The starting design was a nanobody that brought all three CDR loops against a DUF1905 domain-containing protein from Alphaproteobacteria.

Target: MTGTYRFASTIWRYPGEAAWRFVTLPEPISREIQLFHPRRAGFGSVKVTAAIGGSEWRTSLFPDKKTGRYLLPIKADVRKKEHLEDGAELEVSLVVPCD

Starting nanobody: QVQLVESGGGLVQAGGSLRLSCAASERISSFIIIGWFRQAPGKEREFVAAILTFGGRTDYADSVKGRFTISRDNNKNTISLQMNSLKPEDTAVYYCAAQDYGFSPSRPEFYDHWGQGTQVTVSS

The predicted pose of the binder on its target:
């Protein structure tokens, strides 16, 4: 069962020495993914295809245990191509593949 | 071009310890997952340990849990594997590997970059 999700969110920087940036999925979308896409990879991750602007790439969602919401990592090359600064609001499309 | 270089391998008596290090040509934060795999003669490459580069969560193969510790070096751009209470069955070539986007930590086909390996030999 393939899931398709679209939402607006804000890019933020993970605290500490790590240079990773994330978008946090809205709670309702995170809950739907938990309910309808139970397959997990390691670290509780969920495979997805993500799209922002003109970029589309395969990656994983990682659970945030504090909030129960998923985090979508945004690698530096995507941020540079799409001109995404910390705090930018953006629209994200996700495809969660069947099986 | 990403390069990963392992060091710290060698010969050690059973019950002993070794510390492996993995140095990367890019910042460790350029990868979501860094892991260690090993391959003994005549066996398939198997997962040993992995770490998320953000948040520091770790995962271990059952066969090494409690004996091996994967960690980041605060002052270096390296990931280390501390191997304690070594057994002859730990004898293998140990490989460092990295995933750019982060999928399953235990599946070698999801790792984008691999080191050349370092030999660990545990004598009985």
């Amino acid at each position: 069962m393939t899931g398709t999700y679209r939402f607006a969110s804000t890019i933020w920087r993970y605290p500490g020495e790590a240079a990773w940036r994330f978008v946090t999925l809205p709670e309702p979308i995170s809950r739907e993914i938990q309910l309808f896409h139970p397959r997990r990879a390691g670290f509780g991750s969920v495979k997805v295809t993500a799209a922002i602007g003109g970029s589309e790439w395969r990656t994983s969602l990682f659970p945030d245990k504090k909030t129960g919401r998923y985090l979508l990592p945004i690698k530096a090359d995507v941020r540079k191509k799409e001109h995404l600064e910390d705090g930018a609001e953006l629209e994200v499309s996700l495809v969660v593949p069947c099986d | 071009q990403v390069q990963l270089v392992e060091s710290g391998g060698g010969l050690v008596q059973a019950g002993g310890s070794l510390r492996l290090s993995c140095a990367a040509s890019e910042r460790i934060s350029s990868f979501i997952i860094i892991g260690w795999f090993r391959q003994a003669p005549g066996k398939e490459r198997e997962f040993v340990a992995a770490i998320l580069t953000f948040g520091g969560r770790t995962d271990y193969a059952d066969s090494v849990k409690g004996r091996f510790t994967i960690s980041r070096d605060n002052n270096k751009n390296t990931i280390s594997l501390q191997m304690n209470s070594l057994k002859p069955e730990d004898t293998a070539v140990y490989y460092c590997a990295a995933q750019d986007y982060g999928f399953s930590p235990s599946r070698p086909e999801f790792y984008d970059h691999w080191g050349q390996g370092t030999q660990v030999t545990v004598s009985s």

Numbering runs sequentially along each chain, not by an antibody scheme. Every structure here was computed rather than measured, as was every verdict on binding.

CDR1 and CDR2 met an aromatic patch on the target, including W20, F43 and F62, with the binder's I32, I33, L52 and F54. CDR3 lay along the target's R58, T59 and S60, near its positively charged K47 and K75. Each mutant was built on the incumbent, the best design up to that point.

## A50Y/G102E

Honestly, the A50Y/G102E mutant looked like a step backward in predicted binding. In CDR2, A50 had only grazed the target's F43, while the backbone of CDR3's G102 hydrogen-bonded to the target's S60. The mutant could not be placed reliably. Both changes added bulk, so crowding was plausible, but neither could be singled out.

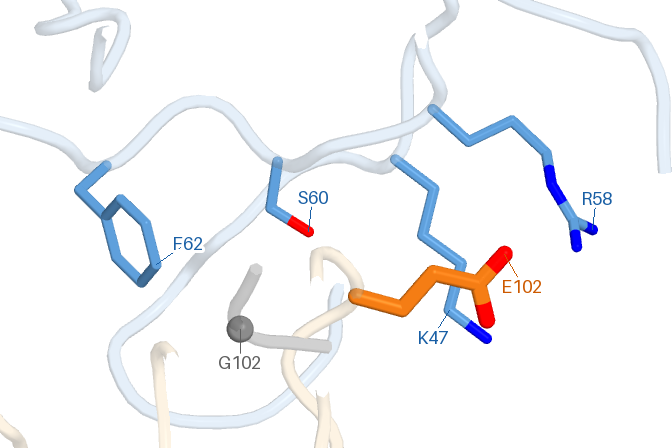
G102E near the target's K47, R58, S60 and F62, with the old side chain gray, the new one orange and target residues blue. In every panel, a dashed line is a polar contact in that particular model; some don't hold up in repeat predictions, and the text doesn't count them.

## L52S/F103Y

After L52S/F103Y, the binder was predicted to hold on more loosely than the incumbent. L52 in CDR2 had rested against the target's F43 and F62, and F103 in CDR3 against its K47, R58 and T59. No trustworthy pose emerged, though a small, polar serine would probably cover those two rings poorly.

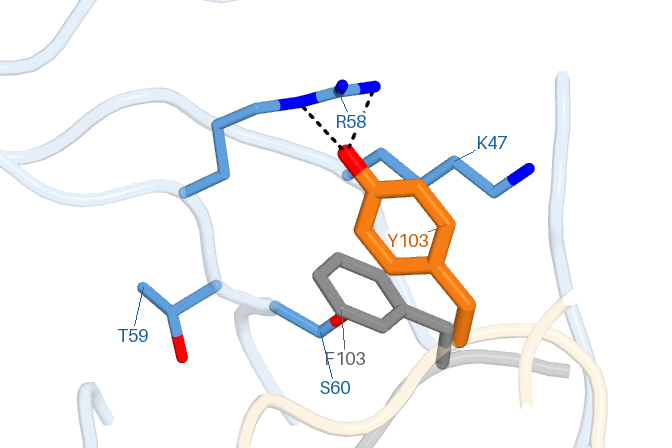
F103Y with the target's K47, R58, T59 and S60.

## Y101L/F103S

Predicted affinity after Y101L/F103S was about unchanged, and the incumbent stayed. CDR3's Y101 had touched the target's W57, T59 and K75 and hydrogen-bonded to T59 and D77. Leucine simply leaned on the target's R58, while S103 hydrogen-bonded to its K47. Apparently these two binder rings were dispensable.

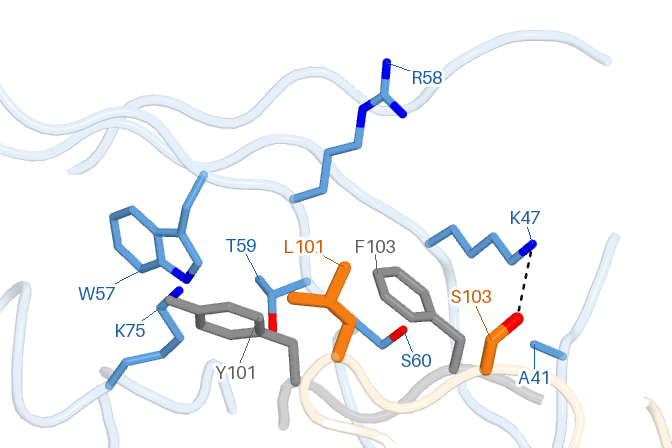
Y101L/F103S with the target's A41, K47, W57, R58, T59, S60 and K75.

## L52N/F54Y

Carrying L52N/F54Y, the binder was impaired in modelled binding. CDR2's F54 had nestled among the target's Y14, W20, F22 and F62, next to the binder's L52. Both changes put polar groups into this aromatic patch, a possible cost, but the pose was too uncertain to show it.

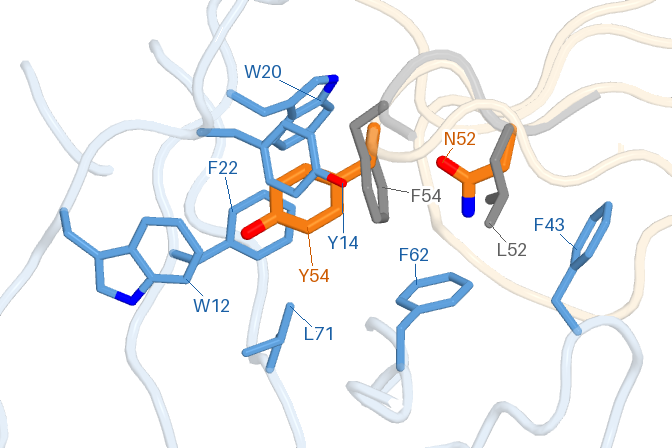
L52N/F54Y laid onto the earlier pose, with the target's W12, Y14, W20, F22, F43, F62 and L71.

## F103D

The F103D mutant looked like an improvement in the predictions and became the incumbent. Phenylalanine had lain across the target's K47, R58 and T59. Aspartate kept the K47 contact and added a salt bridge to it, which probably explained the gain in this version of the loop.

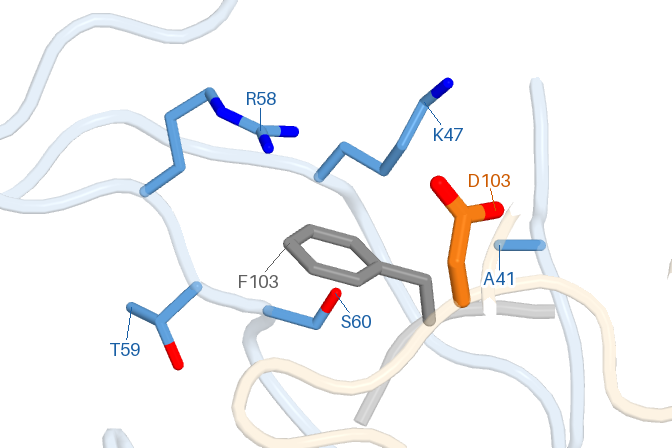
F103D with the target's A41, K47, R58, T59 and S60.

## D103R

After D103R, the predicted grip was far looser than the incumbent's, and no dependable pose was found. The change removed the salt bridge partner of the target's K47 and put a positive charge near that lysine and R58, which this design seemed unable to offset.

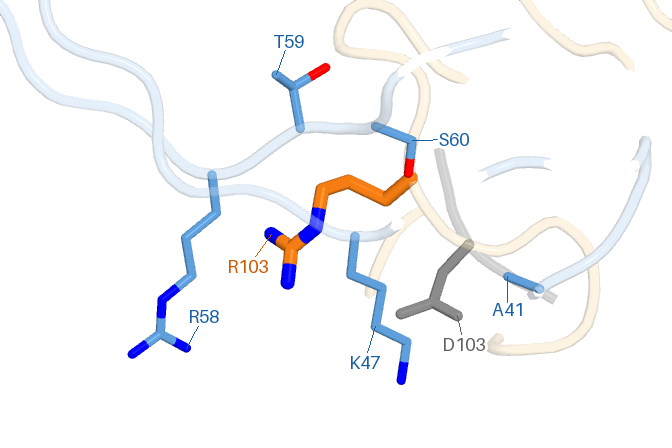
D103R with the target's A41, K47, R58, T59 and S60.

## I32W/A50D

Computed affinity after I32W/A50D fell sharply. CDR1's I32 had fitted against the target's W20, F62 and P73, and A50 sat at the edge of its F43. With no credible pose, an oversized tryptophan and a charge beside a nonpolar ring both remained suspects.

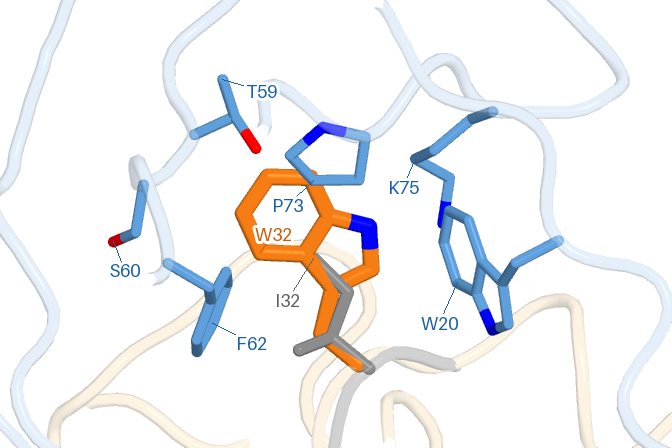
I32W laid onto the earlier pose, with the target's W20, T59, S60, F62, P73 and K75.

## Y101D/P105Q

With Y101D/P105Q, predicted binding improved, and both changes were kept. The tyrosine had spread over the target's W57, R58, T59 and K75. Aspartate lay against R58 and made a backbone hydrogen bond to the target's S60. Further along CDR3, Q105 retained proline's contact with the target's F43, though not G42. An acid may have suited these basic surroundings, but the credit could not be divided.

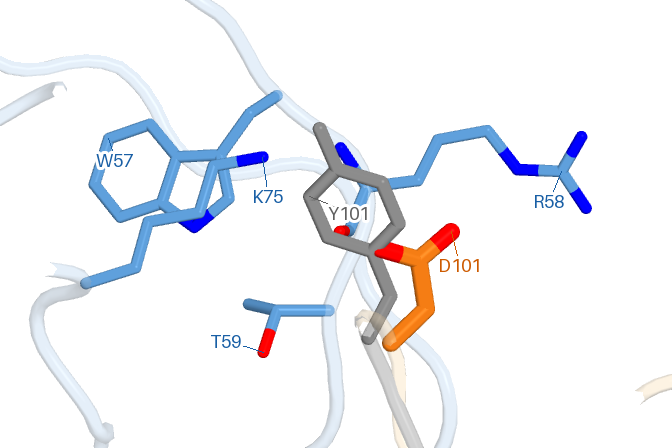
Y101D with the target's W57, R58, T59 and K75.

## D103R on the new incumbent

Honestly, D103R looked like a step backward in predicted binding here too. Arginine still touched the target's K47, but the salt bridge was gone and its charge sat close to the target's R58. The binder's N74 also lost contact with the target's E17.

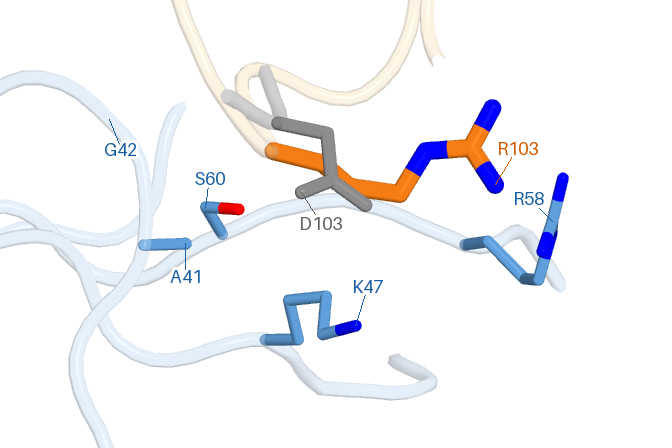
D103R with the target's A41, G42, K47, R58 and S60.

## D100E/S104D

After D100E/S104D, the binder was expected to hold on more tightly, and it became the incumbent. D100 no longer had a steady partner, and glutamate only brushed the target's K75. Position 104 skimmed the target's A41 and G42 before and after. These faint CDR3 contacts explained little, although the binder's framework R72 newly reached the target's A18.

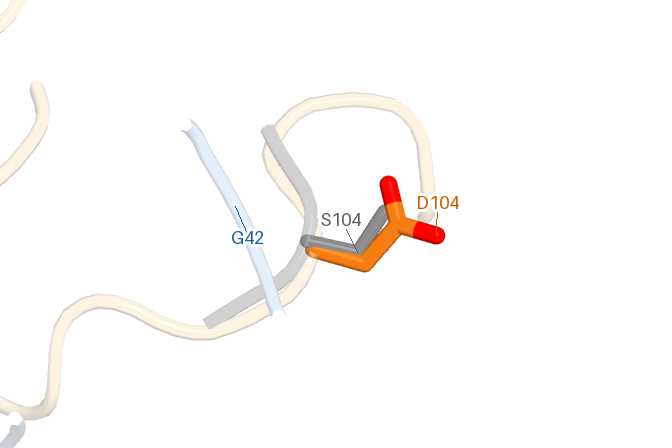
S104D with the target's G42.

## D103E/Q105D

Predicted affinity after D103E/Q105D was reduced. Glutamate kept the charge but lost the salt bridge to the target's K47, perhaps because of its extra length. D105 stayed against the target's F43 and hydrogen-bonded to the backbone of G42. Other contacts shifted too, including the loss of a hydrogen bond from the binder's G102 to the target's S45.

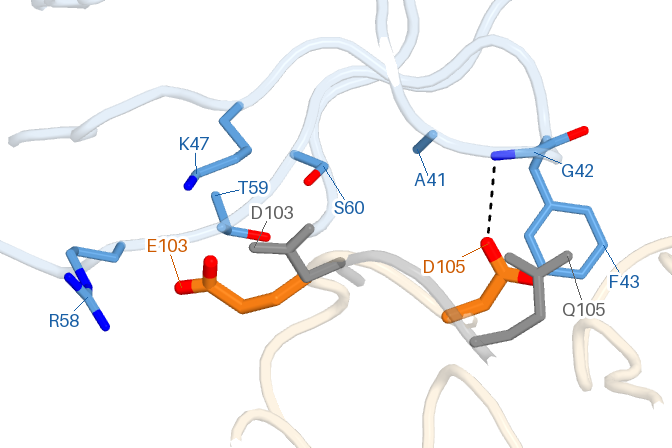
D103E/Q105D with the target's A41, G42, F43, K47, R58, T59 and S60.

## I32L/D103R

Carrying I32L/D103R, the binder improved in modelled binding and took over as incumbent. Leucine touched the target's W20 and F62 and regained P73, which isoleucine had lost. Elsewhere in CDR1, R27 formed a salt bridge with the target's E17, and the backbones of S30 and F31 hydrogen-bonded to its W20, replacing other contacts there.

R103 gave up the bridge to the target's K47 and lay against the like-charged R58. Since D103R alone had lost twice, a better-seated CDR1 was the tempting explanation, but I32L was never tried alone and the background had changed.

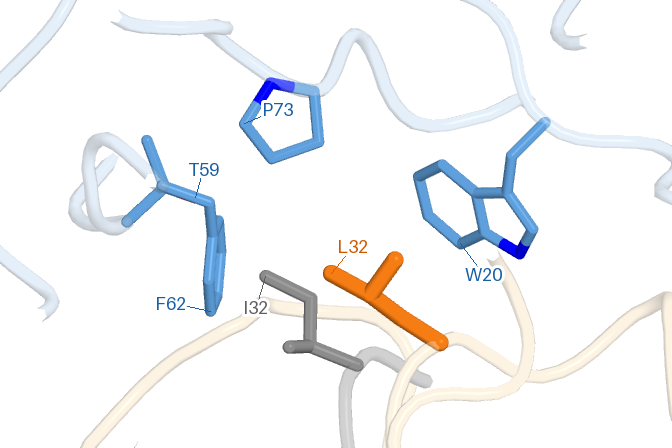
I32L with the target's W20, T59, F62 and P73.

## L32D/D101N

The L32D/D101N mutant looked like a large step backward in the predictions. D32 kept the target's F62 but left W20 and P73, forming a salt bridge with K75. The binder's D101 had bridged to that lysine, whereas asparagine made only hydrogen bonds to it and the target's T59. CDR1 also lost its E17 bridge and backbone bonds to W20 on the target. The new charge pair apparently could not cover these losses.

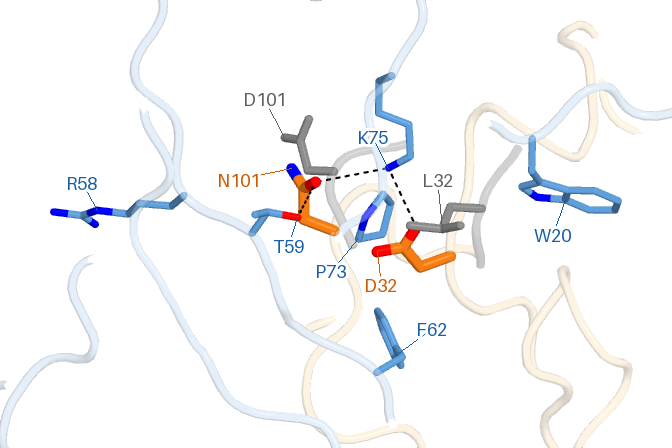
L32D/D101N with the target's W20, R58, T59, F62, P73 and K75.

## S30G/L32K

After S30G/L32K, the binder was predicted to hold on far more loosely, and its position was uncertain. Glycine could in principle preserve S30's backbone bond to the target's W20, but might loosen CDR1. Lysine brought a charge to the nonpolar site formed by the target's W20, F62 and P73.

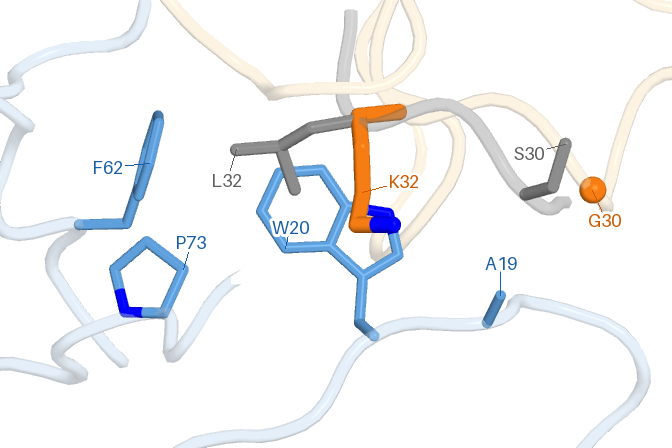
S30G/L32K with the target's A19, W20, F62 and P73.

## S30K/L52F

Computed affinity after S30K/L52F dropped steeply, with no convincing pose. Lysine replaced a serine whose backbone bonded to the target's W20. Phenylalanine kept position 52 nonpolar but may have fitted poorly against the target's F43 and F62. Either change could have been responsible.

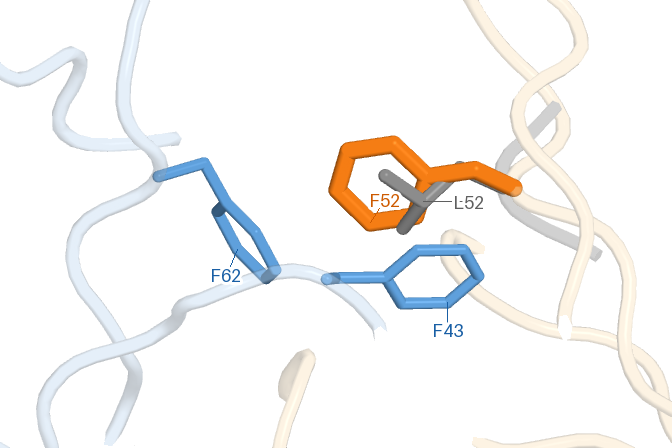
L52F with the target's F43 and F62.

## I33V/T53D

With I33V/T53D, predicted binding was badly impaired. Valine preserved CDR1's contact with the target's F43. In CDR2, T53 had only grazed the target's W20, but aspartate pressed against it, and the binder's S30, F31 and E100 all lost their hold on that residue. A charge beside the ring may have disturbed this anchor.

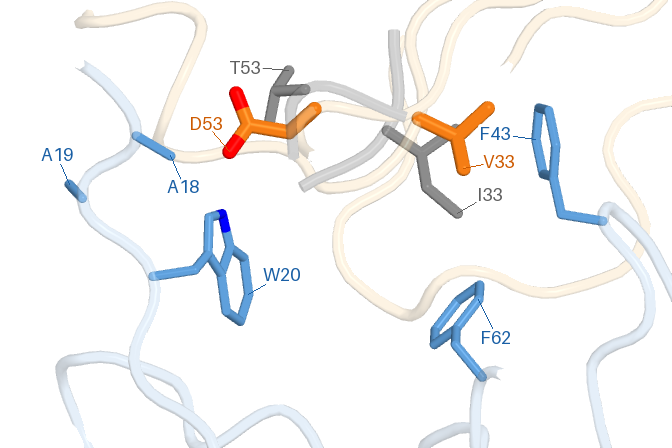
I33V/T53D with the target's A18, A19, W20, F43 and F62.

## G55Q/D101S

Honestly, G55Q/D101S looked like a wash in predicted binding, so the incumbent stayed. In CDR2, G55 had brushed the target's Y14, and glutamine hydrogen-bonded to the backbone of its P63. S101 kept the backbone bond to the target's T59 but lost the K75 salt bridge, while the binder's F31 lost its bond to the target's W20. The gain may have offset the losses, or none mattered much.

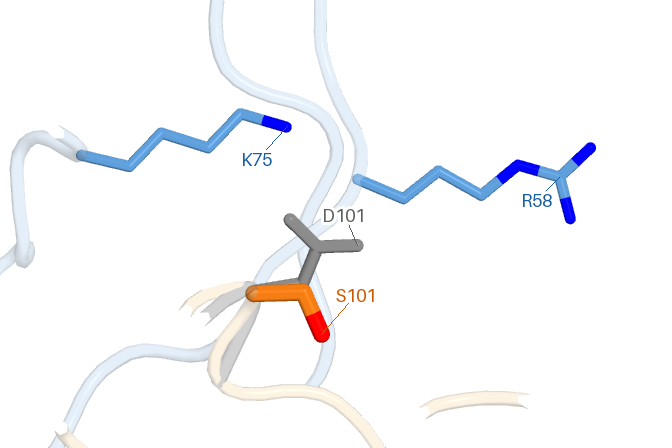
D101S with the target's R58 and K75.

## The final design

The best design carried I32L/D100E/Y101D/F103R/S104D/P105Q. It was predicted to bind far better than the start, with a confidently modelled interface.

Final nanobody: QVQLVESGGGLVQAGGSLRLSCAASERISSFLIIGWFRQAPGKEREFVAAILTFGGRTDYADSVKGRFTISRDNNKNTISLQMNSLKPEDTAVYYCAAQEDGRDQSRPEFYDHWGQGTQVTVSS

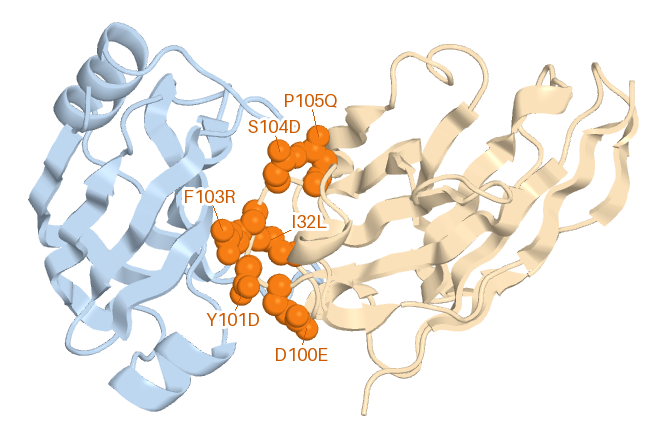
The final complex, with the target pale blue, the binder pale orange and side chains that differ from the start as orange spheres.

## What this target wants

The predictions favored a nonpolar core over the target's aromatic patch: binder L32 against W20, F62 and P73, I33 and L52 against F43, and F54 among Y14, F22 and F62. Around it, the binder's S30 and F31 backbones bonded to the target's W20, and its R27 and R72 paired with the target's E17.

In CDR3, the predictions favored glycine at 102, bonding to the target's S60, and polar side chains nearby. Aspartate at 101 paired with the target's K75, though a serine mutant did about as well, and Q105 covered the target's G42 and F43. Position 103 depended on context: aspartate won by itself, while arginine advanced only alongside I32L.

The changes to avoid were charge or great bulk at binder position 32, replacement of L52, and an acid at 53 beside the target's W20. Each came paired with another change, so these are warnings from the predictions rather than isolated effects.